# An antibody Fv against Caur_2542

Our target was the UPF0173 metal-dependent hydrolase Caur_2542 from Chloroflexus aurantiacus.

Target sequence: MATLGRNVTITLIGHGTFHLTTPEGRNILIDAWVDGNPVCPEPWKARVRENLAAIFVTHGHFDHIADLVDLARETGATVVCQYDMVPYLEGEGIPAAQLVGFNKGGTVTVADVRATMTTAHHSSTIYENGQIINLGTAAGYVLRFSNGFTVYHTGDTCVTMDMQIIGELYRPDLVILPIGDHFTMDPRQAAYALKLIGAKYAIPEHYGTFPILTGTPEALIEHCREFGVTTEVIALKPGESVS

Starting heavy (HC) and light (LC) variable domains, each numbered sequentially: VH: EVQLVQSGAEVKKPGESLRISCKGSGYSFTSYYMHWVRQAPGQGLEWMGGINPSGGSTGYNQKFQGRVTISADKSISTAYLQWSSLKASDTAMYYCARLGYDFRGPFYFDYWGQGTLVTVSS VL: AIQLTQSPSSLSASVGDRVTITCSATQSVKWMHWYLQKPGQSPQLLIYLGSNRASGVPDRFSGSGSGTDFTLKISRVEAEDVGVYYCMQFLRYPYTFGQGTKVEIK

Predicted complex (target, then binder):
């Protein structure tokens, strides 16, 4: 297993949900599909709740927010999300004091993390009682930790030239990006995204959880060779960590 | 047109093994989870577990963990439910069901097989 | 596990009656699915994601509710609506069904 050596621990909980421990020892989640997630290891269902400081939300699809309200209410964690999700989440029972809404290009500090919201090209809606509820546009995050280590989580997206701008402005050390095909980038598109971003490390996500998500880390690595991309791919299994 | 066709009724004695099947057609078999649902005589529906037929990974209701094995042969688009040692309490109708999905909400069973009646009696 | 309790457990209706079936969950489930099992048949999807009708389901069927309490309604019941109706949650393992509501048409 690769070593980051930067006092940041990144664990794949499953699918698109990640647990991170920051250099100052704070625990955060990116997205919130845990209890019903078919690939989430049983011990991690309890562990994600332990001393949870914040939950960063990329968008409102079920496979990213299914457990969001429960986790937020149970843990008291700050929920960081796109501005237009805030009224929906407050109506679902998350106390207003726990909600931090902002928008693309903005930066907020939660726990010891400076988070800048980026574009992502994906829908963000949910069904409720016969209505399609618009939860704003999908988002990614540049997470800058207190020691300067920088993680770019793209969210669910296609490949986009915005990734080149994000790479130039923030120079992320590590990127987390989808490779599953069908609803997001396939492995070839993701390899090109890594070319645009230029990070040292990449963690693929959003593949294999559903049979229709056919992308693989092996295909990603092959296409990185195709484009001359030197980013090191760290393919985590659910419950595995890198630090 | 999506169809799930199950193997025929079985009459068995306690302690015998059994494998029943569910063949999917009219869709890409490896693109959807296949699940098994049990219905004991005069009783309601009970989820048993499911399989991702692409890689063969399974998930089980804890009640049935270790009691049954779910498997698939993607080359013939068929899922299986298997017992190594049947009990009289295994007498039930067994349905296969395909997991449909819409990421704006949780999943649901969109198509069901016709059922396989398994009778276990001494 | 999340338990789903349906009410009533059985009912008898005349053609044209309005039928109401409720499903109560021990925890919030946001989305409820409904299945109909006609006599001698396998279950079939009726309502998914709380209120969406499956393909071919007539508009006399409607679903509603949120949180822990959900309702299936048949605005004008027909003879073909006989069977056992089940609610189902697919949010948390183990996935669970209600105990069923038997509907007879007289």
């Amino acid at each position: 297993m690769a070593t980051l050596g930067r006092n940041v621990t990144i664990t794949l909980i499953g699918h698109g949900t990640f647990h991170l421990t920051t250099p100052e020892g704070r625990n955060i989640l990116i997205d919130a599909w845990v209890d019903g997630n078919p690939v989430c290891p049983e011990p991690w269902k309890a562990r994600v709740r332990e001393n949870l400081a914040a939950i960063f939300v990329t968008h409102g699809h079920f496979d990213h927010i299914a457990d969001l309200v429960d986790l937020a209410r149970e843990t008291g964690a700050t929920v960081v999300c796109q501005y237009d999700m805030v009224p929906y989440l407050e109506g679902e029972g998350i106390p207003a004091a726990q909600l931090v809404g902002f928008n693309k290009g903005g930066t907020v500090t939660v726990a010891d993390v400076r988070a800048t919201m980026t574009t992502a090209h994906h829908s963000s809606t949910i069904y409720e009682n016969g209505q399609i509820i618009n939860l704003g546009t999908a988002a990614g995050y540049v997470l800058r930790f207190s020691n300067g280590f920088t993680v770019y989580h793209t969210g669910d997206t296609c490949v986009t030239m915005d990734m080149q701008i994000i790479g130039e402005l923030y120079r992320p050390d590590l990127v987390i990006l989808p490779i599953g095909d069908h609803f997001t980038m396939d492995p070839r598109q993701a390899a090109y995204a890594l070319k645009l971003i230029g990070a040292k490390y990449a963690i693929p996500e959003h593949y294999g959880t559903f049979p229709i998500l056919t992308g693989t880390p092996e295909a990603l690595i092959e296409h990185c060779r195709e484009f001359g991309v030197t980013t090191e791919v760290i393919a985590l299994k659910p419950g595995e960590s890198v630090s | 047109e999506v169809q799930l066709v199950q193997s025929g009724a079985e009459v068995k004695k306690p302690g015998e093994s059994l494998r029943i099947s569910c063949k999917g057609s009219g869709y890409s078999f490896t693109s959807y989870y296949m699940h098994w649902v049990r219905q004991a005589p005069g009783q309601g529906l009970e989820w048993m577990g499911g399989i991702n037929p692409s890689g063969g990974s399974t998930g089980y209701n804890q009640k049935f963990q270790g009691r049954v094995t779910i498997s698939a042969d993607k080359s013939i688009s068929t899922a299986y439910l298997q017992w190594s040692s049947l009990k009289a309490s295994d007498t039930a109708m067994y349905y296969c069901a395909r997991l449909g999905y819409d990421f704006r909400g949780p999943f649901y069973f969109d198509y069901w097989g016709q059922g396989t009646l398994v009778t276990v009696s001494s | 596990a999340i338990q789903l309790t349906q009410s009533p457990s059985s009912l008898s209706a005349s053609v044209g009656d309005r039928v109401t079936i409720t499903c109560s969950a021990t925890q919030s489930v946001k989305w409820m699915h409904w299945y109909l099992q006609k006599p001698g048949q396998s279950p079939q999807l009726l309502i998914y994601l709380g209120s969406n009708r499956a393909s071919g389901v007539p508009d006399r069927f409607s679903g509603s509710g949120s949180g822990t309490d959900f309702t299936l309604k048949i605005s004008r019941v027909e003879a073909e609506d006989v069977g056992v109706y089940y609610c189902m949650q697919f949010l948390r393992y183990p996935y669970t069904f209600g105990q069923g509501t038997k509907v007879e048409i007289k």

Every structure and change in binding described here was predicted by computation, and none was observed in an experiment.

## The CDR3 loops around target Phe62

We began with HC P106W, LC F90A and LC L91F, which together were predicted to destabilize the complex. In the starting design, our first baseline, HC Pro106 and LC Leu91 both rested against target Phe62. Two larger rings may have crowded that spot, but the variant could not be placed reliably, so its contacts were unknown.

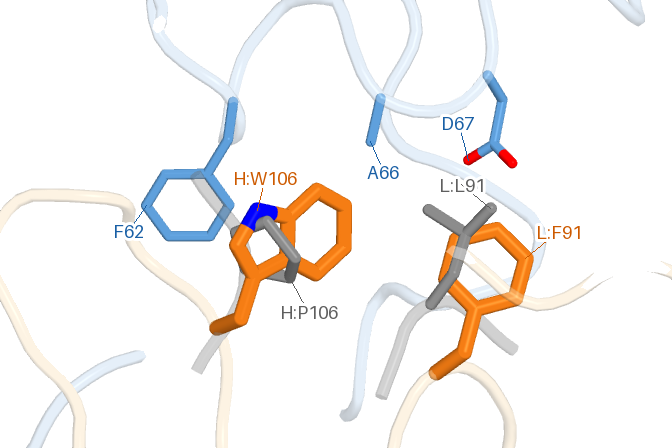
LC L91F and HC P106W near target Phe62, Ala66 and Asp67, with old side chains gray, new ones orange and target residues blue. In every panel, a dashed line is a polar contact in that particular model; only those that persist from model to model count as bonds in the text.

Pairing HC P106L with LC F90A left predicted stability about the same. Leucine lay against target Phe62 as proline had, suggesting room for another aliphatic side chain, and LC position 90 had no lasting contact either way. The baseline stayed.

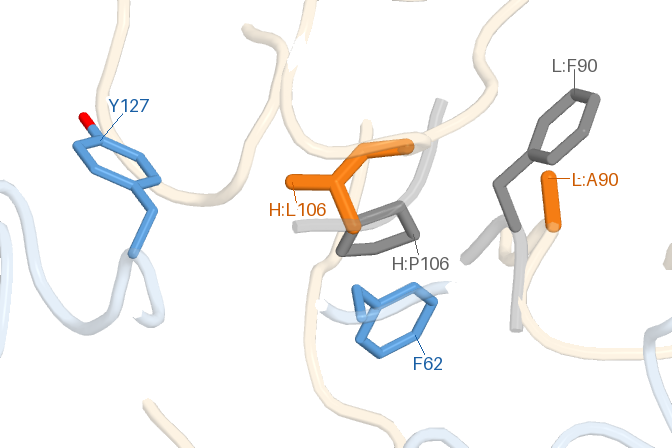
HC P106L and LC F90A, with target Phe62 and Tyr127.

LC F90A with LC Y95W was predicted to stabilize the complex, and both were carried forward. The contacts offered little explanation, since neither new side chain held on to the target. Nearby, LC Tyr93 gained target Gly36, while HC Phe107 left Phe62.

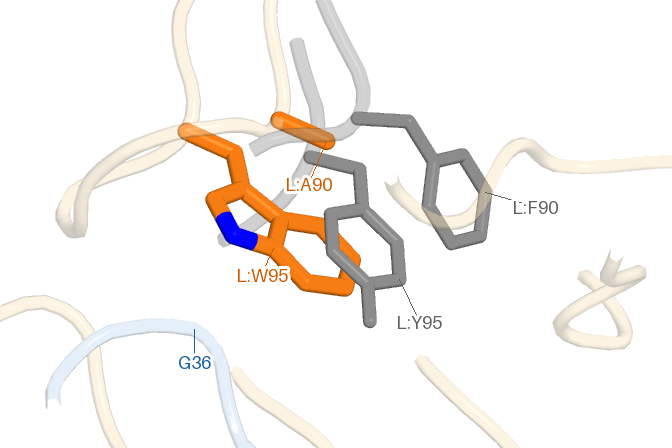
LC Y95W and LC F90A, with target Gly36.

## The light chain near target Ala66

Next came HC S31D with LC S28K, L91W and W95Y, a set predicted to stabilize the complex further. It became the baseline, restoring LC Tyr95. In a shifted pose, LC Trp91 spread across target Asp35, Gly36, Ala66 and Asp67, whereas leucine had met Phe62. LC Lys28 formed a salt bridge to target Asp70 that serine could not, and LC Arg92 paired with Glu42. HC position 31 moved from target Pro211 to Ile212.

A broad ring flanked by positive charges plausibly suited this acidic surface, though no single substitution could take the credit.

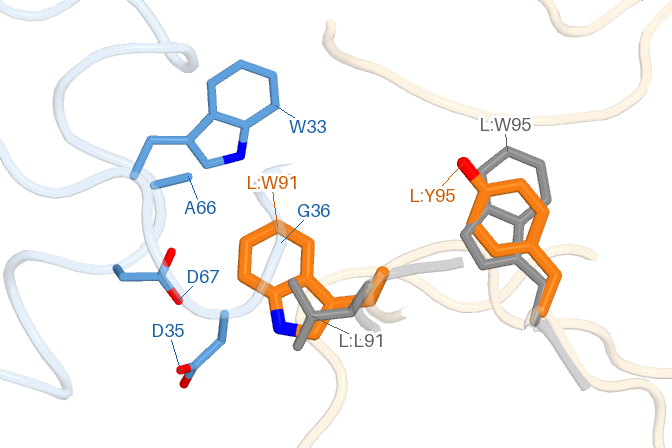
LC L91W and W95Y near target Asp35, Gly36, Ala66 and Asp67, with the old binder laid onto the new pose.

Combining HC Y32L with LC K30W, W91N and Y93V was predicted to destabilize the complex greatly. The pose moved, and LC Trp30 covered target Phe62, Ile65, Ala66, Ile126 and Glu128, where lysine had touched Ala66. But LC Asn91 only grazed Gly36, LC Val93 traded Pro38 for Gly36, and HC position 32 stayed at the fringe of Pro211. The new packing may not have repaid the loss of the LC Trp91 ring.

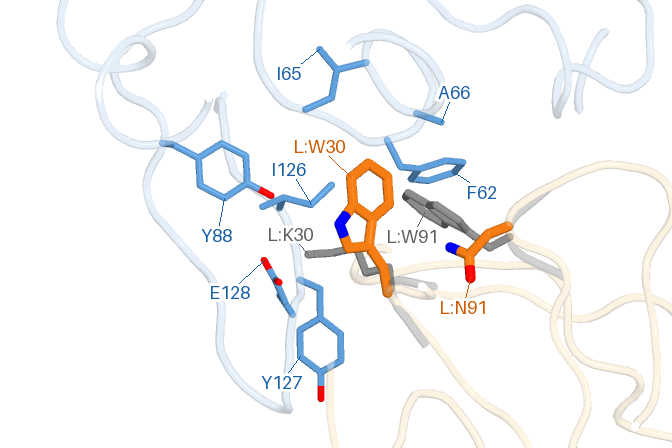
LC K30W and W91N near target Phe62, Ala66 and Ile126, with the old binder overlaid on the new pose.

LC K30S, on its own, was predicted to destabilize the complex sharply. Serine lost lysine's contact with target Ala66. Beyond that, LC Trp91 let go of Asp35 and Gly36, and LC Arg92 lost its salt bridge to Glu42. I inferred that the long lysine helped seat the neighbouring loop.

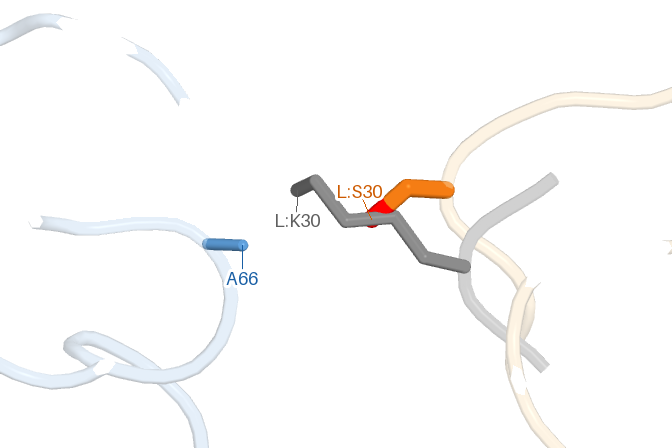
LC K30S beside target Ala66.

For HC R98K with LC K30R and S55T, the prediction was a less stable complex. Of these, only LC Arg30 engaged the target, exchanging Ala66 for a hydrogen bond to Tyr88, salt bridges to Glu92 and Glu128, and contact with Ile126. The pose shifted, and LC Lys28 switched from Asp70 to Glu92. New salt bridges were thus no guarantee of a gain, perhaps because they came at the expense of existing contacts.

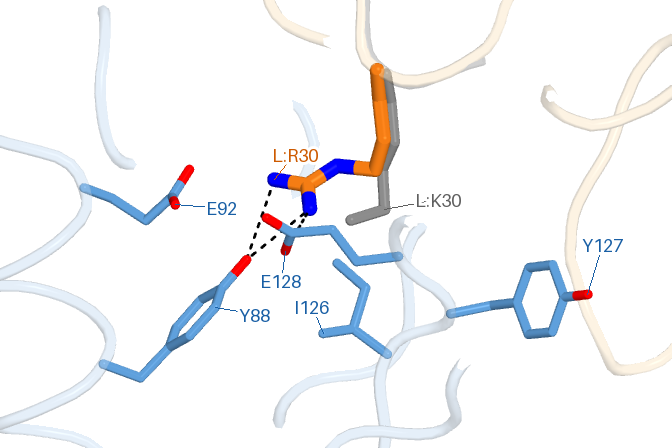
LC K30R with target Tyr88, Glu92, Ile126 and Glu128, the old binder superposed on the new pose.

## CDR-H2 and the adjoining framework

HC S57E, G59K, Q62E and Q65K, together with LC S55T, were predicted to stabilize the complex, and all entered the baseline. None of these positions held a steady target contact before or after. Longer-range electrostatics might have contributed, but the contacts did not explain the gain.

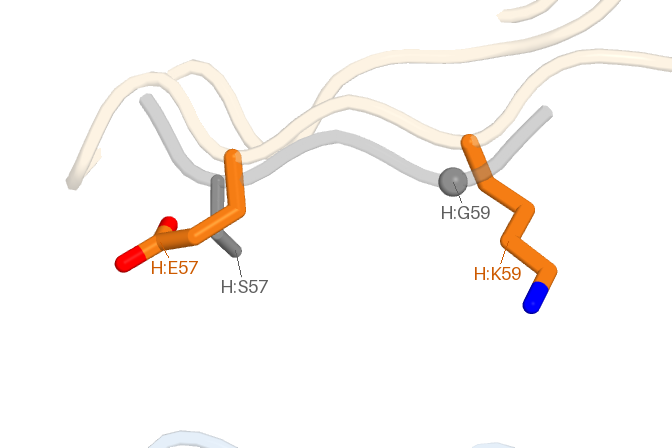
HC S57E and G59K, with no target residue close enough to draw.

HC S54N with HC E57D made little difference to predicted stability and was not kept. HC Ser54 had only brushed target Pro211 and Thr214, while asparagine hydrogen-bonded to the Pro211 backbone. Such a bond may simply have replaced one to water.

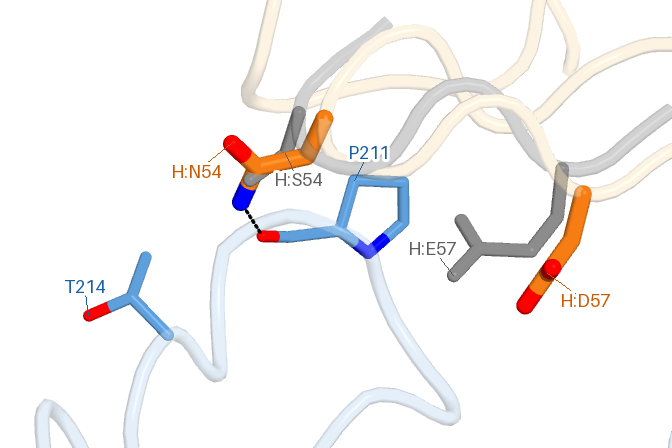
HC S54N and E57D, with target Pro211 and Thr214.

Alone, HC S54Y was predicted neither to stabilize nor to destabilize the complex appreciably. The ring settled against target Thr214, which serine had scarcely reached, but that added contact did not change the baseline.

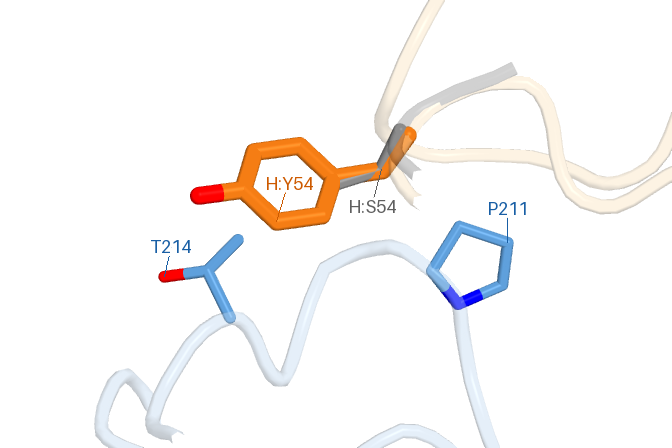
HC S54Y beside target Pro211 and Thr214.

With HC G50E and E62Q, predicted stability again held level, and the baseline stood. Neither position engaged the target, although HC Lys59 gained a hydrogen bond to the backbone of target Pro38.

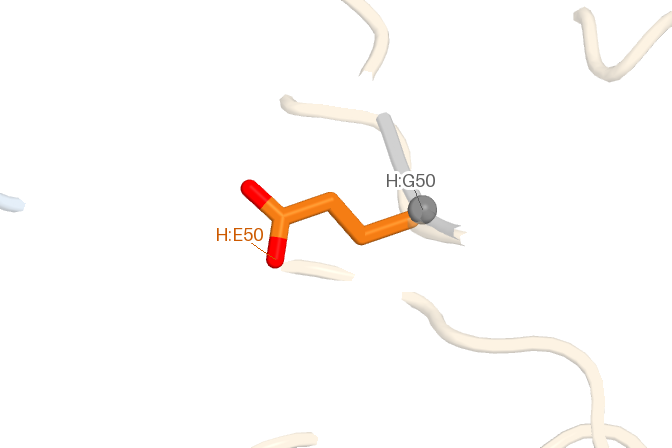
HC G50E, with no target residue within drawing range.

## The loops facing target Phe210 and Tyr127

The variant carrying HC D31V, Y101L and G105I was predicted to destabilize the complex. HC Val31 kept target Ile212, HC Leu101 went to Ile212 where tyrosine had met Phe210, and HC Ile105 lost glycine's faint contact with Phe62. As the pose shifted, HC Phe103 left Tyr127 for Phe62 and Phe183, and LC Lys30 lost a hydrogen bond to the Ala66 backbone. The aliphatic side chains seemed to rearrange the interface without improving its fit.

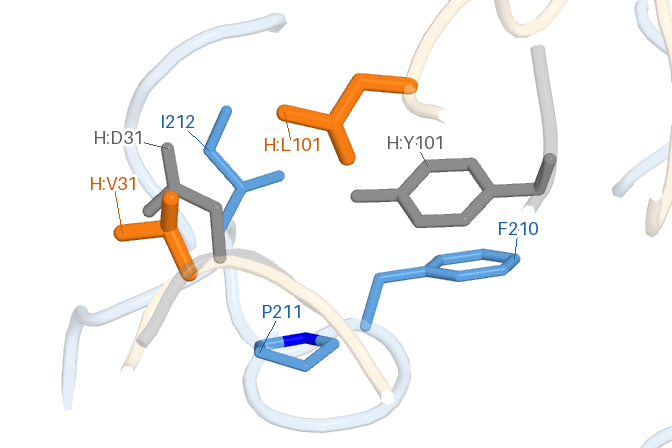
HC D31V and Y101L near target Phe210, Pro211 and Ile212, with the old binder laid onto the new pose.

HC E62Q and K65Q with LC L49Y gave a large predicted destabilization. The framework positions remained out of contact, while LC Tyr49 reached target Tyr127, which the baseline's leucine did not. The pose changed, separating HC Phe103 from Tyr127 and HC Pro106 from Phe62. One reading was that the new ring competed with CDR-H3 for Tyr127.

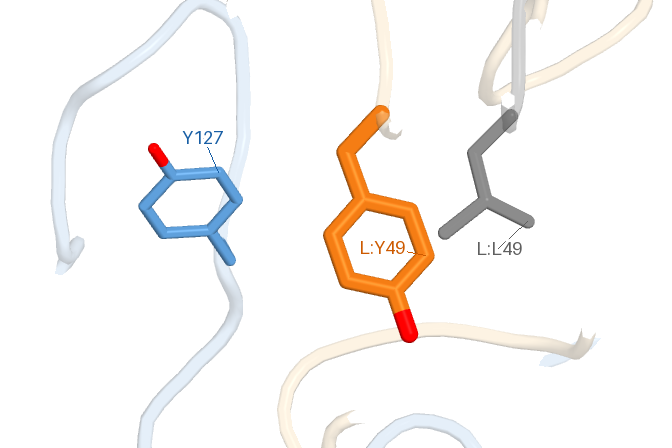
LC L49Y beside target Tyr127, with the old binder overlaid on the new pose.

## The contacts at target Thr214 and Ala66

HC S54Y, G55S and E57D were jointly predicted to stabilize the complex and became the baseline. HC Tyr54 again turned serine's glancing contact into packing against target Thr214, while the other two positions stayed off the target. Tyrosine alone had been neutral, so its neighbours apparently mattered. Replacing a flexible glycine might have steadied the loop, though the contacts could not show that.

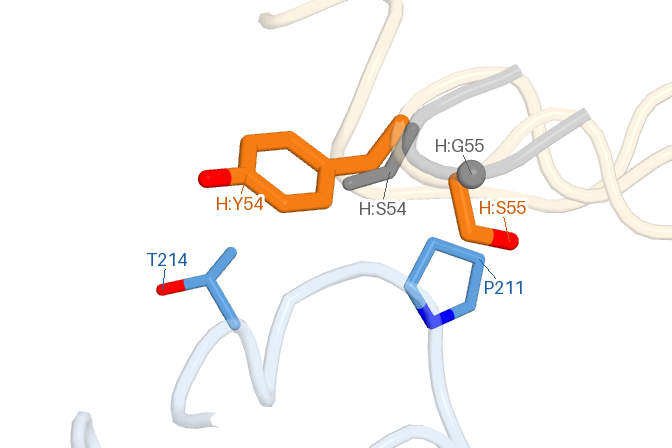
HC S54Y and G55S, with target Pro211 and Thr214.

HC Y54N with LC K30W was predicted to destabilize the complex severely. HC Asn54 only skimmed target Pro211 and Thr214. LC Trp30 lay against Ile65, Ala66 and Ile126 but lacked lysine's hydrogen bond to the Ala66 backbone, and LC Trp91 lost Asp35. That echoed LC K30S, suggesting that bulk could not stand in for this lysine.

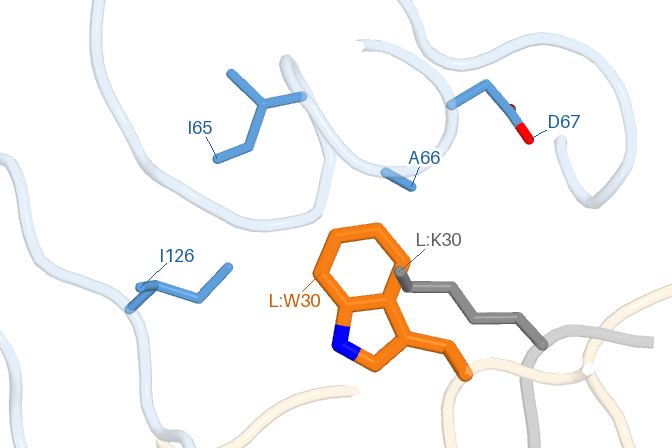
LC K30W among target Ile65, Ala66, Asp67 and Ile126.

## CDR-H1 and the heavy-chain periphery

HC S28T, E62Q and K65Q left the complex about as stable in the prediction and were not adopted. None of these positions had a persistent target contact in either form.

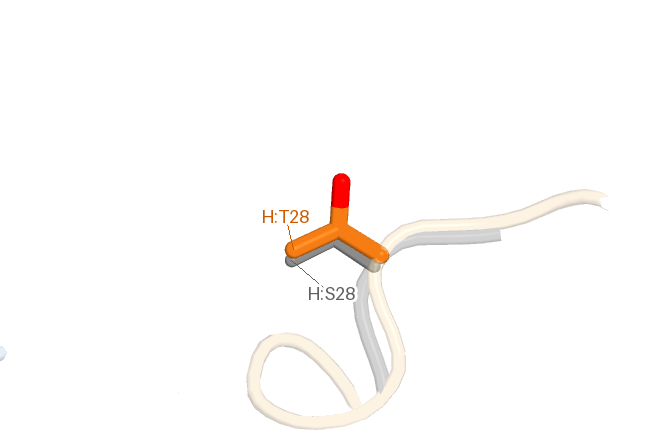
HC S28T, with no target residue near enough to show.

HC D57E, E62Q and K65Q likewise had no clear predicted effect, and the baseline remained. These positions also stayed clear of the target. With the framework pair tolerated twice, LC L49Y became the likelier cause of the earlier loss, although the baseline had changed in between.

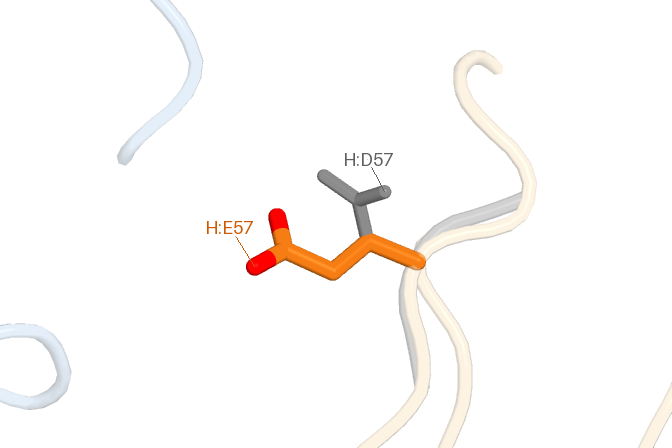
HC D57E, with no target residue close enough to include.

For HC D31M, Y32L and P106I, the prediction was a strongly destabilized complex. HC Met31 kept target Ile212 and added a backbone-to-backbone hydrogen bond, HC Leu32 still grazed Pro211, and HC Ile106 still met Phe62. Across the interface, however, LC Lys30 lost Ala66 and LC Trp91 lost Asp35. The cost may therefore have been paid at the light chain, though I could not assign it to one substitution.

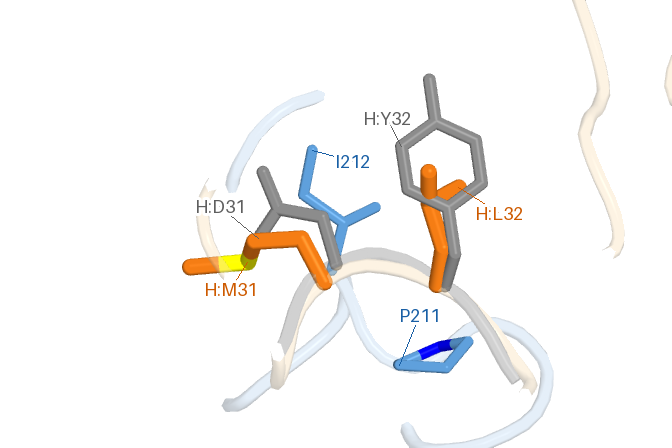
HC D31M and Y32L beside target Pro211 and Ile212.

## The whole interface

The best design was the baseline established by HC S54Y, G55S and E57D, and it was predicted to form a far more stable complex than the start. Relative to the start, it carried HC S31D, S54Y, G55S, S57D, G59K, Q62E and Q65K, plus LC S28K, S55T, F90A and L91W.

Its sequence: VH: EVQLVQSGAEVKKPGESLRISCKGSGYSFTDYYMHWVRQAPGQGLEWMGGINPYSGDTKYNEKFKGRVTISADKSISTAYLQWSSLKASDTAMYYCARLGYDFRGPFYFDYWGQGTLVTVSS VL: AIQLTQSPSSLSASVGDRVTITCSATQKVKWMHWYLQKPGQSPQLLIYLGSNRATGVPDRFSGSGSGTDFTLKISRVEAEDVGVYYCMQAWRYPYTFGQGTKVEIK

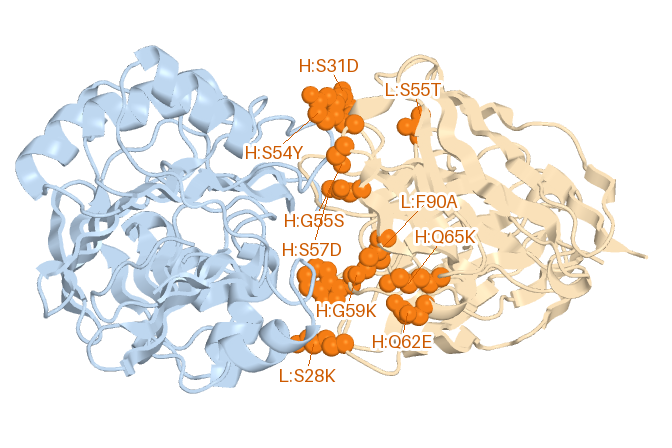
The whole final complex, with the target pale blue, the binder pale orange and side chains that differ from the start as orange spheres.

So what did this target want? On the light chain, the predictions favored a lysine at position 30, lying against target Ala66 and hydrogen-bonding to its backbone. This was the one preference shown by a lone substitution. Around it, they favored the broad ring of LC Trp91 over Asp35, Gly36, Ala66 and Asp67, LC Tyr93 on Pro38, and the positive charges of LC Lys28 and LC Arg92 facing Asp70 and Glu42.

On the heavy chain, the favored design relied mostly on rings. HC Tyr33, Tyr54, Tyr101 and Phe107 lined the target loop from Thr209 to Thr214, assisted by HC Asp31 and Asn52. HC Phe103 and Arg104 held target Tyr127, and the compact HC Pro106 met Phe62.

The predictions argued against replacing LC Lys30, and against combinations that shrank LC Trp91, removed the HC Tyr101 ring, or put large aromatics at LC position 49 or HC position 106. Extra contacts did not compensate in variants that loosened the light chain's modelled hold around target Asp35 and Ala66.